Client: The target is a CBS domain-containing protein from the Terrabacteria group.

Target sequence: MLTVADIMTPNVTTIASGATVAEAIDLMQQRQIRALLVEHRSQDMPFGMVTERDIVYTVVARGHNPEKVLVQDIMRQPCISLAPHLTIQEASQVLSDTSMQRAPVVQDGRLLGVISVTDIFMRGISEPALSH

Starting antibody Fv: VH: EVQLQQSGPDLVKPGASVKISCKTSGYKSNVYFMHWVKQSHGKSLEWIGGIFVIDDSASYNQKFKDKATMTVDKSSSTGYMELRSLTSEDSAVYYCTRTIIKGGFIFAFAYWGQGTLVTVSS VL: DIQMTQTTSSLSASLGDRVTITCSASQGINKYLNWYQQKPDGTVKLLIYYASNLQSGVPSRFSGSGSGTDYSLTISNLEPEDIATYYCQQYSSSPWTFGGGTKLEIK

Modelled complex:
Amino acid sequence: MLTVADIMTPNVTTIASGATVAEAIDLMQQRQIRALLVEHRSQDMPFGMVTERDIVYTVVARGHNPEKVLVQDIMRQPCISLAPHLTIQEASQVLSDTSMQRAPVVQDGRLLGVISVTDIFMRGISEPALSH
Amino acid sequence: EVQLQQSGPDLVKPGASVKISCKTSGYKSNVYFMHWVKQSHGKSLEWIGGIFVIDDSASYNQKFKDKATMTVDKSSSTGYMELRSLTSEDSAVYYCTRTIIKGGFIFAFAYWGQGTLVTVSS
Amino acid sequence: DIQMTQTTSSLSASLGDRVTITCSASQGINKYLNWYQQKPDGTVKLLIYYASNLQSGVPSRFSGSGSGTDYSLTISNLEPEDIATYYCQQYSSSPWTFGGGTKLEIK
Repeated sequence: MLTVADIMTPNVTTIASGATVAEAIDLMQQRQIRALLVEHRSQDMPFGMVTERDIVYTVVARGHNPEKVLVQDIMRQPCISLAPHLTIQEASQVLSDTSMQRAPVVQDGRLLGVISVTDIFMRGISEPALSH
Repeated sequence: EVQLQQSGPDLVKPGASVKISCKTSGYKSNVYFMHWVKQSHGKSLEWIGGIFVIDDSASYNQKFKDKATMTVDKSSSTGYMELRSLTSEDSAVYYCTRTIIKGGFIFAFAYWGQGTLVTVSS
Repeated sequence: DIQMTQTTSSLSASLGDRVTITCSASQGINKYLNWYQQKPDGTVKLLIYYASNLQSGVPSRFSGSGSGTDYSLTISNLEPEDIATYYCQQYSSSPWTFGGGTKLEIK
């Protein structure tokens, strides 16, 4: 049975909470990604997250200057994280029940990667069909 | 409606252990956190820790890391918290709670058990 | 750890009064704050989440406000069933911490 660890994206792009939204936009566009994890240095397991939707809805739509808005001002936290041993079915259930598109994969407070609906669709449901 | 039913009160001796149960009903999914909260002296509440039921991942308030162990039994929808090496400072009411999770970000203790009184006496 | 302070430990008010209970954090918590009611029998219930959102089933006479370090819970038109202790709780940083509580009594 495939697990989160088998199909997750291990090279996670993060940003500091004190960075500007302009810096977040640049990083997301440069890396062609739709969300950034925001590092939180407490023993709290959840990370923060800022998405392209958050930026468009809270900054662009309101006419705010992205150079004058900080990531911490618009990010959502805490973000639910998933353990790497979860099956793809269990991970899908978490994403569905919480209406999340992606989640950080964390073990013992360490960020290992990100799992997304796209990862599951592209790598999680086709593996059994390809095994023969 | 989500309901949490805790085990009855315990009178225990110093040095012993106690295991408190918390049975949950009215929710069909394993996608939730169960948390434990201590109330000493009838006034202060302290967060002990929480466990994400679907993946068994636990996080503890560092203050309780050597005192408490949380587990879950998914088949019976029951969480447990064991307190070890009991002293008089462990005498308190202990609550289990479940969070609401909105969009994966908003956490609040929406559902509470009735509390379990633990009394440590020699 | 983030300290949560409720400077008023006990408060007396008359039926029908507007009552405001305050809560201060030792650092900014960015509205990651909840309010709970504990009845004398020990029953605990969530009232307000994320500083200002009313939990389902809670009467609309309860409201929350605040930002940064300063938050408040307001009860408009106090009723007898509101005799309880009220706690704020932050979840901005681990460990999650509670205020010391404000006991509300009716004259």

Consultant: All structures and binding effects here are model predictions, so experiments might show something different.

Client: Numbering each chain sequentially, true or false: VH F33D changes binding very little.

Consultant: False; predicted binding deteriorates sharply. Phe33 in CDR-H1 packs against target Ile80, whereas the aspartate version has no reliable pose. A short, charged side chain probably suits that hydrophobic neighbour poorly.

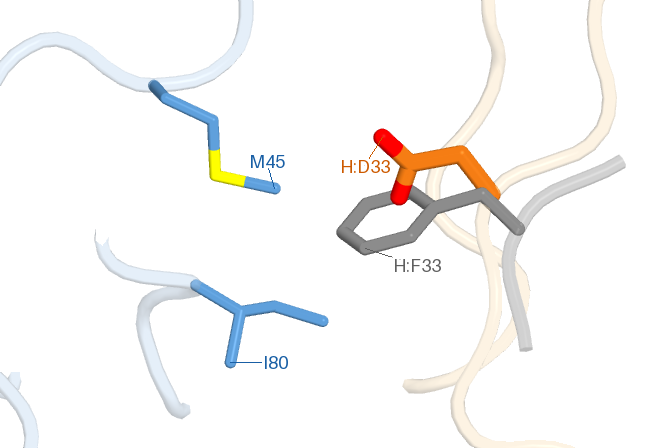
VH F33D near target Met45 and Ile80, with the old side chain gray, the new one orange and target residues blue. Throughout, dashed lines are the polar contacts of just the one model drawn; the text counts only contacts that most of the models share.

Client: How would you characterise the impact of VH I54H on the bound state?

Consultant: It is predicted to be greatly destabilised. Ile54 in CDR-H2 rests on the target's helical Glu90 and Val94. Histidine adds target Leu86, but VH Ser29 and Val31 lose target Gln93, and VH Asp55 loses its hydrogen bond to target Ala83. The ring may displace its neighbours.

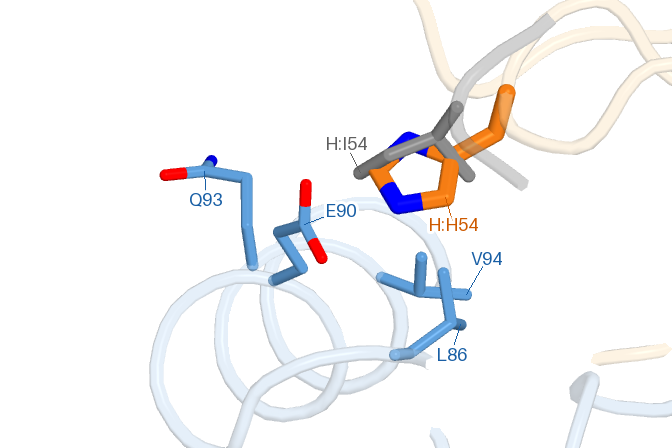
VH I54H with target Leu86, Glu90, Gln93 and Val94.

Client: I'm worried VH G103P with VL S92T might wreck binding. Should I be?

Consultant: Yes, binding is predicted to worsen. VL Thr92 still hydrogen-bonds to target Gln77, but VH Pro103 loses glycine's faint contact with target Thr98 and Met100. VH Gly104 loses its backbone bond to target Ile80, and VH Phe105 leaves target Met49 and Cys79. Proline may distort CDR-H3, though neither substitution is isolated.

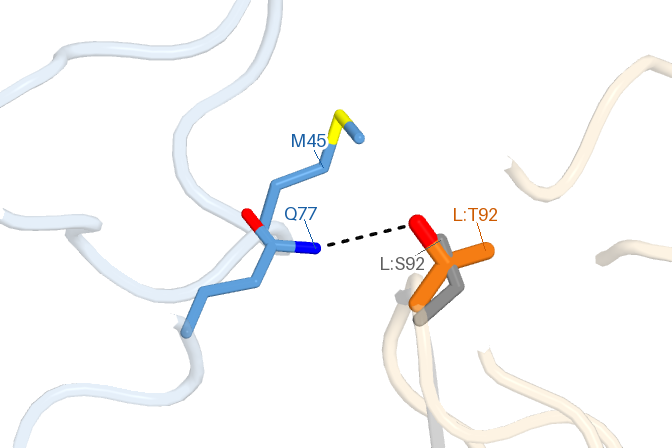
VL S92T with target Met45 and Gln77.

Client: Would VH F33Y be a gain or a loss for binding?

Consultant: A predicted gain, and it becomes the current lead. Tyrosine keeps an aromatic ring against target Ile80 and adds a hydroxyl. The contacts don't explain the improvement: none is added, and VH Ser29 loses its hydrogen bond to target Gln93.

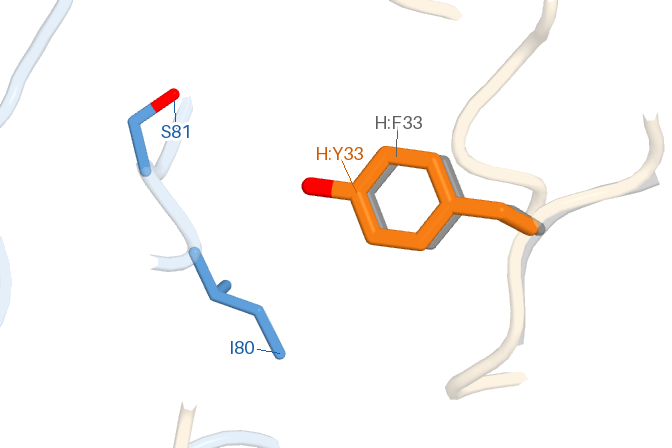
VH F33Y with target Ile80 and Ser81.

Client: Identify the impact of VH D55S with VL P95S on binding strength.

Consultant: Predicted strength increases, so both join the current lead. VH Ser55 keeps aspartate's contacts with target His85 and Leu86 but gives up Ala83. VL position 95 has no stable contact either way, although VL Ser94 gains a hydrogen bond to target Asp44's backbone and VH Phe105 leaves target Pro78. Shedding a charge or freeing CDR-L3 could help; this step cannot separate them.

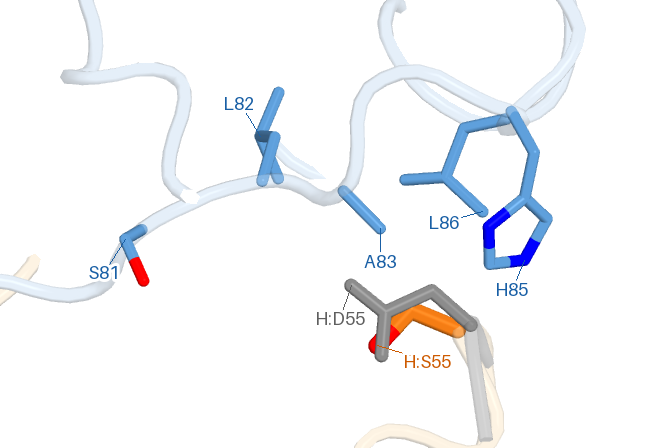
VH D55S with target Ser81, Leu82, Ala83, His85 and Leu86.

Client: True or false: compared with the current lead, VH I100F changes binding very little.

Consultant: True, as modelled, and the current lead keeps isoleucine. Neither side chain at this CDR-H3 position steadily touches the target. Neighbouring VH Ile101 picks up packing on target Thr98, without evident benefit.

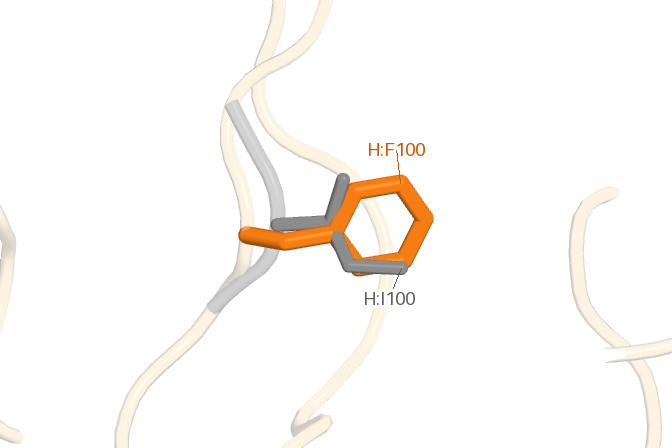
VH I100F, with no target residue close enough to draw.

Client: How would you characterise the impact of VL S92Y?

Consultant: The modelled bound state is stabilised, making this the current lead. Tyrosine keeps serine's backbone hydrogen bond to target Gln77 and reaches target His40 and Met45, plausible partners for an aromatic ring. VH Ile101 packs on target Thr98, and VL Ser94 trades a hydrogen bond for packing on target Asp44. The new contacts apparently outweigh VL Asp1 approaching Asp44's like charge.

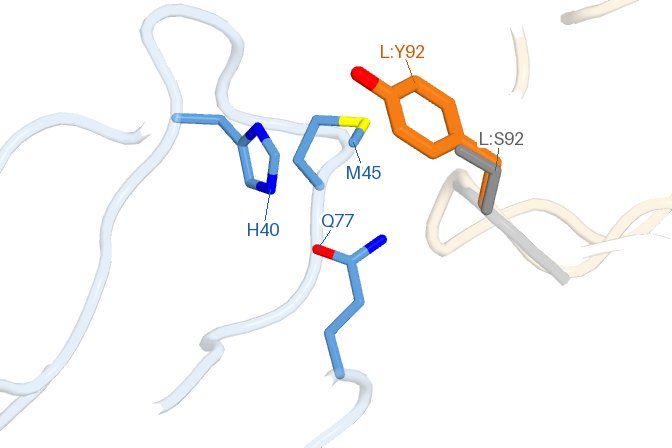
VL S92Y with target His40, Met45 and Gln77.

Client: Should I worry that VH I54Y might wreck binding?

Consultant: Yes, it is predicted to worsen greatly. Tyrosine keeps isoleucine's partners and adds target Leu86 and a backbone bond to target Ala83. However, VH Ser55 loses target His85 and Leu86, and VH Gly104 its bond to target Ile80. As with histidine, a ring here seems to gain contacts at its neighbours' expense.

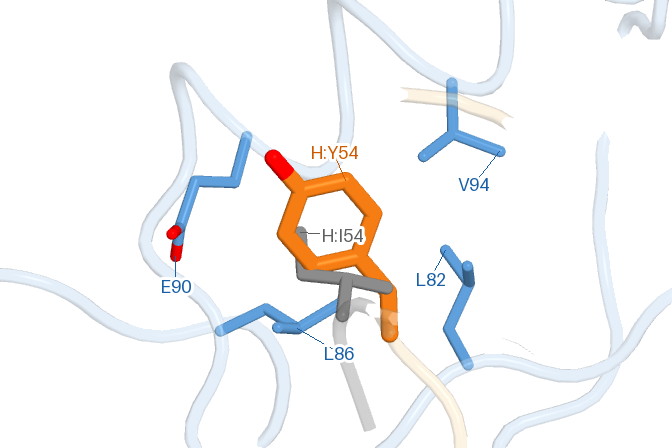
VH I54Y with target Leu82, Leu86, Glu90 and Val94, the old binder overlaid on the new pose.

Client: Would VL Y91F with VL S94R be a gain or a loss?

Consultant: A large predicted loss. VL Phe91 still packs on target Pro78. VL Arg94 touches target Asp44 but lacks serine's backbone bond, and no salt bridge appears despite the opposite charges. VH Ile106 also loses target Pro78 and Ile80. Either substitution could be responsible.

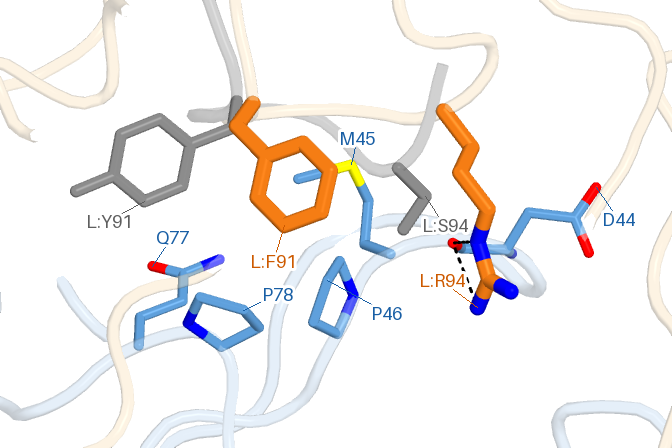
VL S94R and Y91F with target Asp44, Met45, Pro46, Gln77 and Pro78.

Client: Identify the impact of VL S94G alone.

Consultant: Predicted binding strength falls steeply. Glycine retains the backbone bond to target Asp44 but loses serine's packing there. VH Phe105 leaves target Gln77, and VH Ile106 leaves target Pro78. Extra flexibility in CDR-L3 may unsettle CDR-H3 beside it.

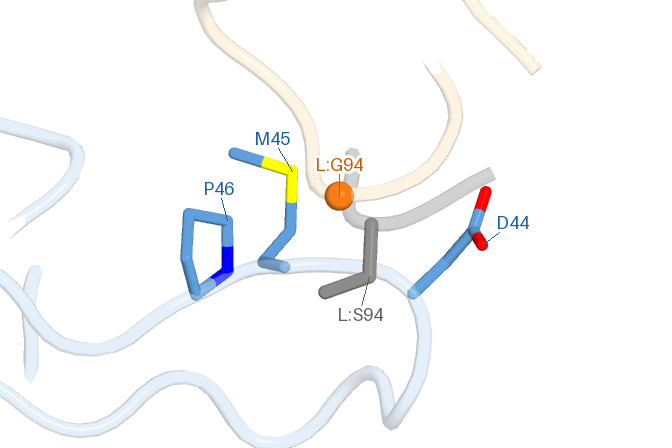
VL S94G with target Asp44, Met45 and Pro46.

Client: True or false: VH F105L changes binding very little.

Consultant: False; predicted binding deteriorates badly. Phe105 lies against target Met49 and the loop from Arg76 to Cys79, while leucine only grazes Gln77 and Pro78. VH Tyr33 also loses target Ile80, and VH Ile106 its backbone bond to target Pro78. Hydrophobicity alone seems insufficient without the broad, flat ring.

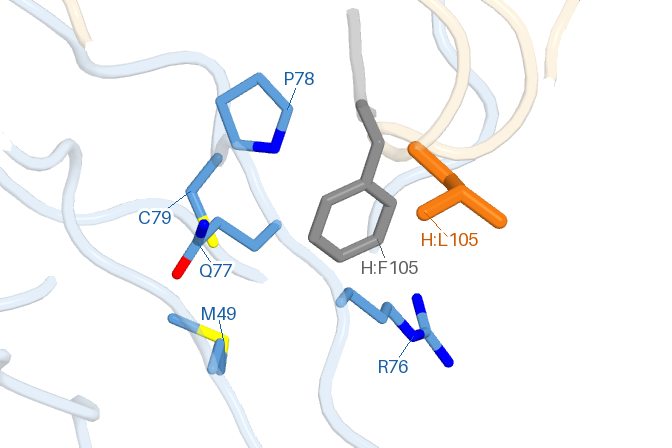
VH F105L with target Met49, Arg76, Gln77, Pro78 and Cys79.

Client: What does VL S93V do to the bound state?

Consultant: It is predicted to destabilise it. Ser93 merely brushes target Asp44, Met45 and Pro46, and valine makes no lasting contact. VL Tyr92 loses target His40, and VL Ser95 loses a hydrogen bond it makes to target Asp44 in the current lead. Branching may shift the loop.

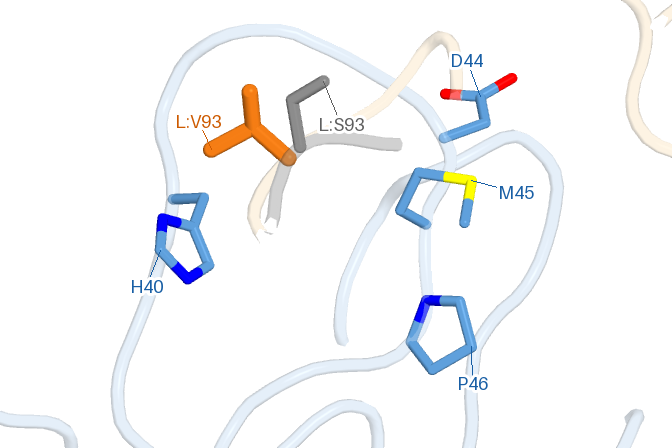
VL S93V with target His40, Asp44, Met45 and Pro46.

Client: I'm worried about VL Y91D. Should I be?

Consultant: Yes, binding is expected to weaken. Tyr91 packs on target Pro78, a good partner for an aromatic face, and aspartate, probably too short and polar, loses that contact. VH Tyr33 also leaves target Ile80, and VL Ser95 loses its bond to target Asp44.

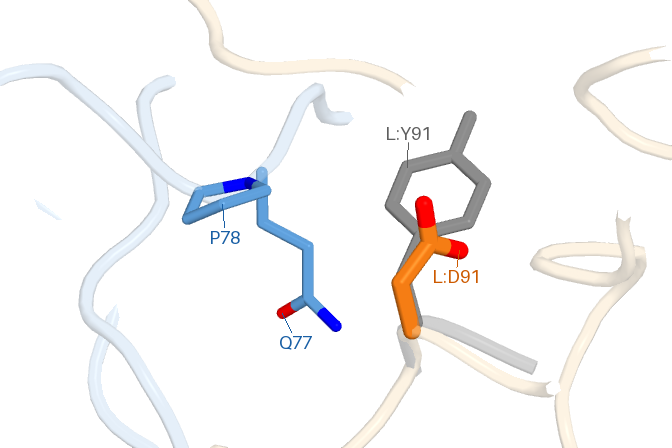
VL Y91D with target Gln77 and Pro78.

Client: Is VL S93G a gain or a loss?

Consultant: A predicted loss. Glycine brushes the same target residues as serine, yet the VL Tyr92 contact with target His40 and the VL Ser95 bond to target Asp44 both go, as with valine. This suggests serine matters mainly for positioning its neighbours.

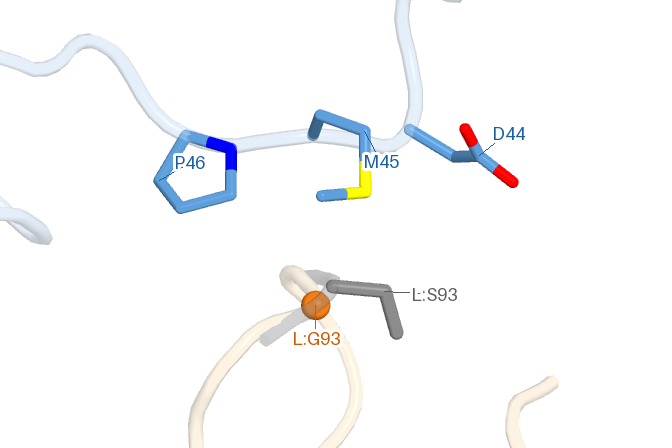
VL S93G with target Asp44, Met45 and Pro46.

Client: Identify the impact of VL Y32W.

Consultant: Predicted binding strength decreases greatly. Tyr32 in CDR-L1 packs on target Gln77, and tryptophan extends that to Met75 and Arg76. But VH Ile106 loses its backbone bond to target Pro78 and its packing on Pro78 and Ile80. The larger ring may change how the target loop sits against CDR-H3.

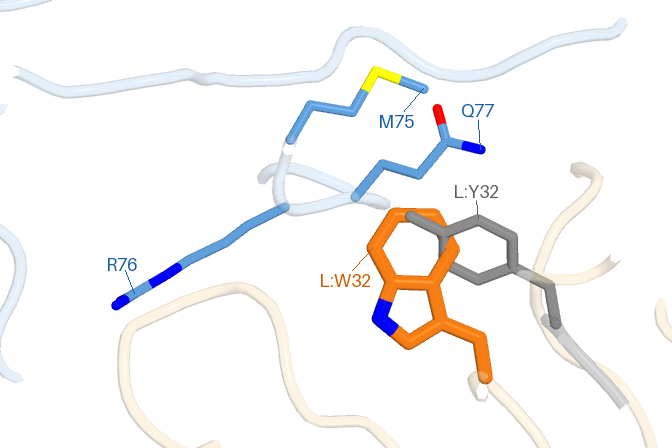
VL Y32W with target Met75, Arg76 and Gln77.

Client: True or false: VL N30L with VL Y32Q changes binding very little.

Consultant: False; predicted binding deteriorates. VL Leu30 cannot make asparagine's hydrogen bond to target Gln72's backbone. VL Gln32 keeps contact with target Gln77 and adds a hydrogen bond to its backbone, but VH Ile106 loses the same contacts as with tryptophan. Tyr32 may help seat that target loop, though the blame cannot be divided here.

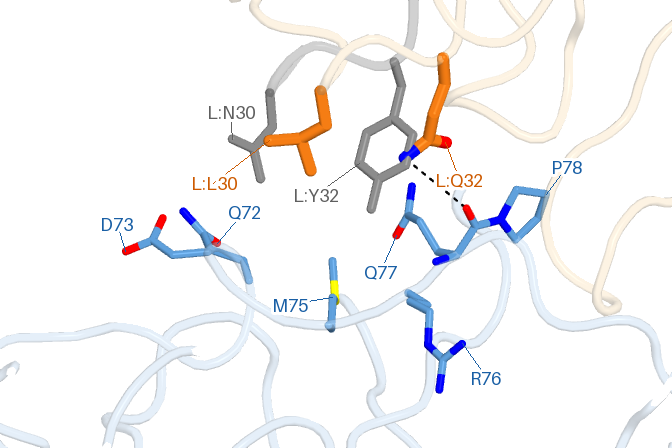
VL Y32Q and N30L with target Gln72, Asp73, Met75, Arg76, Gln77 and Pro78.

Client: Which design is best overall?

Consultant: The one carrying VH F33Y and D55S with VL S92Y and P95S. It is predicted to bind far better than the starting design, with a confidently modelled interface.

Final sequence: VH: EVQLQQSGPDLVKPGASVKISCKTSGYKSNVYYMHWVKQSHGKSLEWIGGIFVISDSASYNQKFKDKATMTVDKSSSTGYMELRSLTSEDSAVYYCTRTIIKGGFIFAFAYWGQGTLVTVSS VL: DIQMTQTTSSLSASLGDRVTITCSASQGINKYLNWYQQKPDGTVKLLIYYASNLQSGVPSRFSGSGSGTDYSLTISNLEPEDIATYYCQQYYSSSWTFGGGTKLEIK

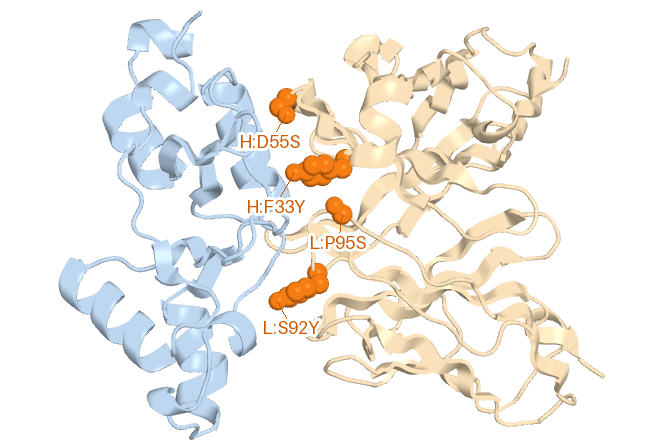
The whole final complex, with the target pale blue, the binder pale orange and side chains that differ from the start as orange spheres.

Client: What does this target want from a binder?

Consultant: The predictions favor aromatic rings along the target's Arg76 to Ile80 stretch: phenylalanine at VH 105 and tyrosines at VH 33, VL 32 and VL 91. VH Gly104 and Ile106 secure that stretch through backbone hydrogen bonds.

At the target helix around Val94, they favor isoleucine at VH 54, alongside VH Val31 and Phe52. Near target His40, Asp44 and Met45, they favor tyrosine at VL 92 followed by small, polar serines. The serines at VH 55 and VL 95 are supported only as a pair.

They disfavor aspartate at VH 33 or VL 91, rings at VH 54, leucine at VH 105, tryptophan at VL 32, valine at VL 93 and glycine at VL 93 or 94. Extra local contacts tend not to pay when CDR-H3 loses its hold on target Pro78 or Ile80.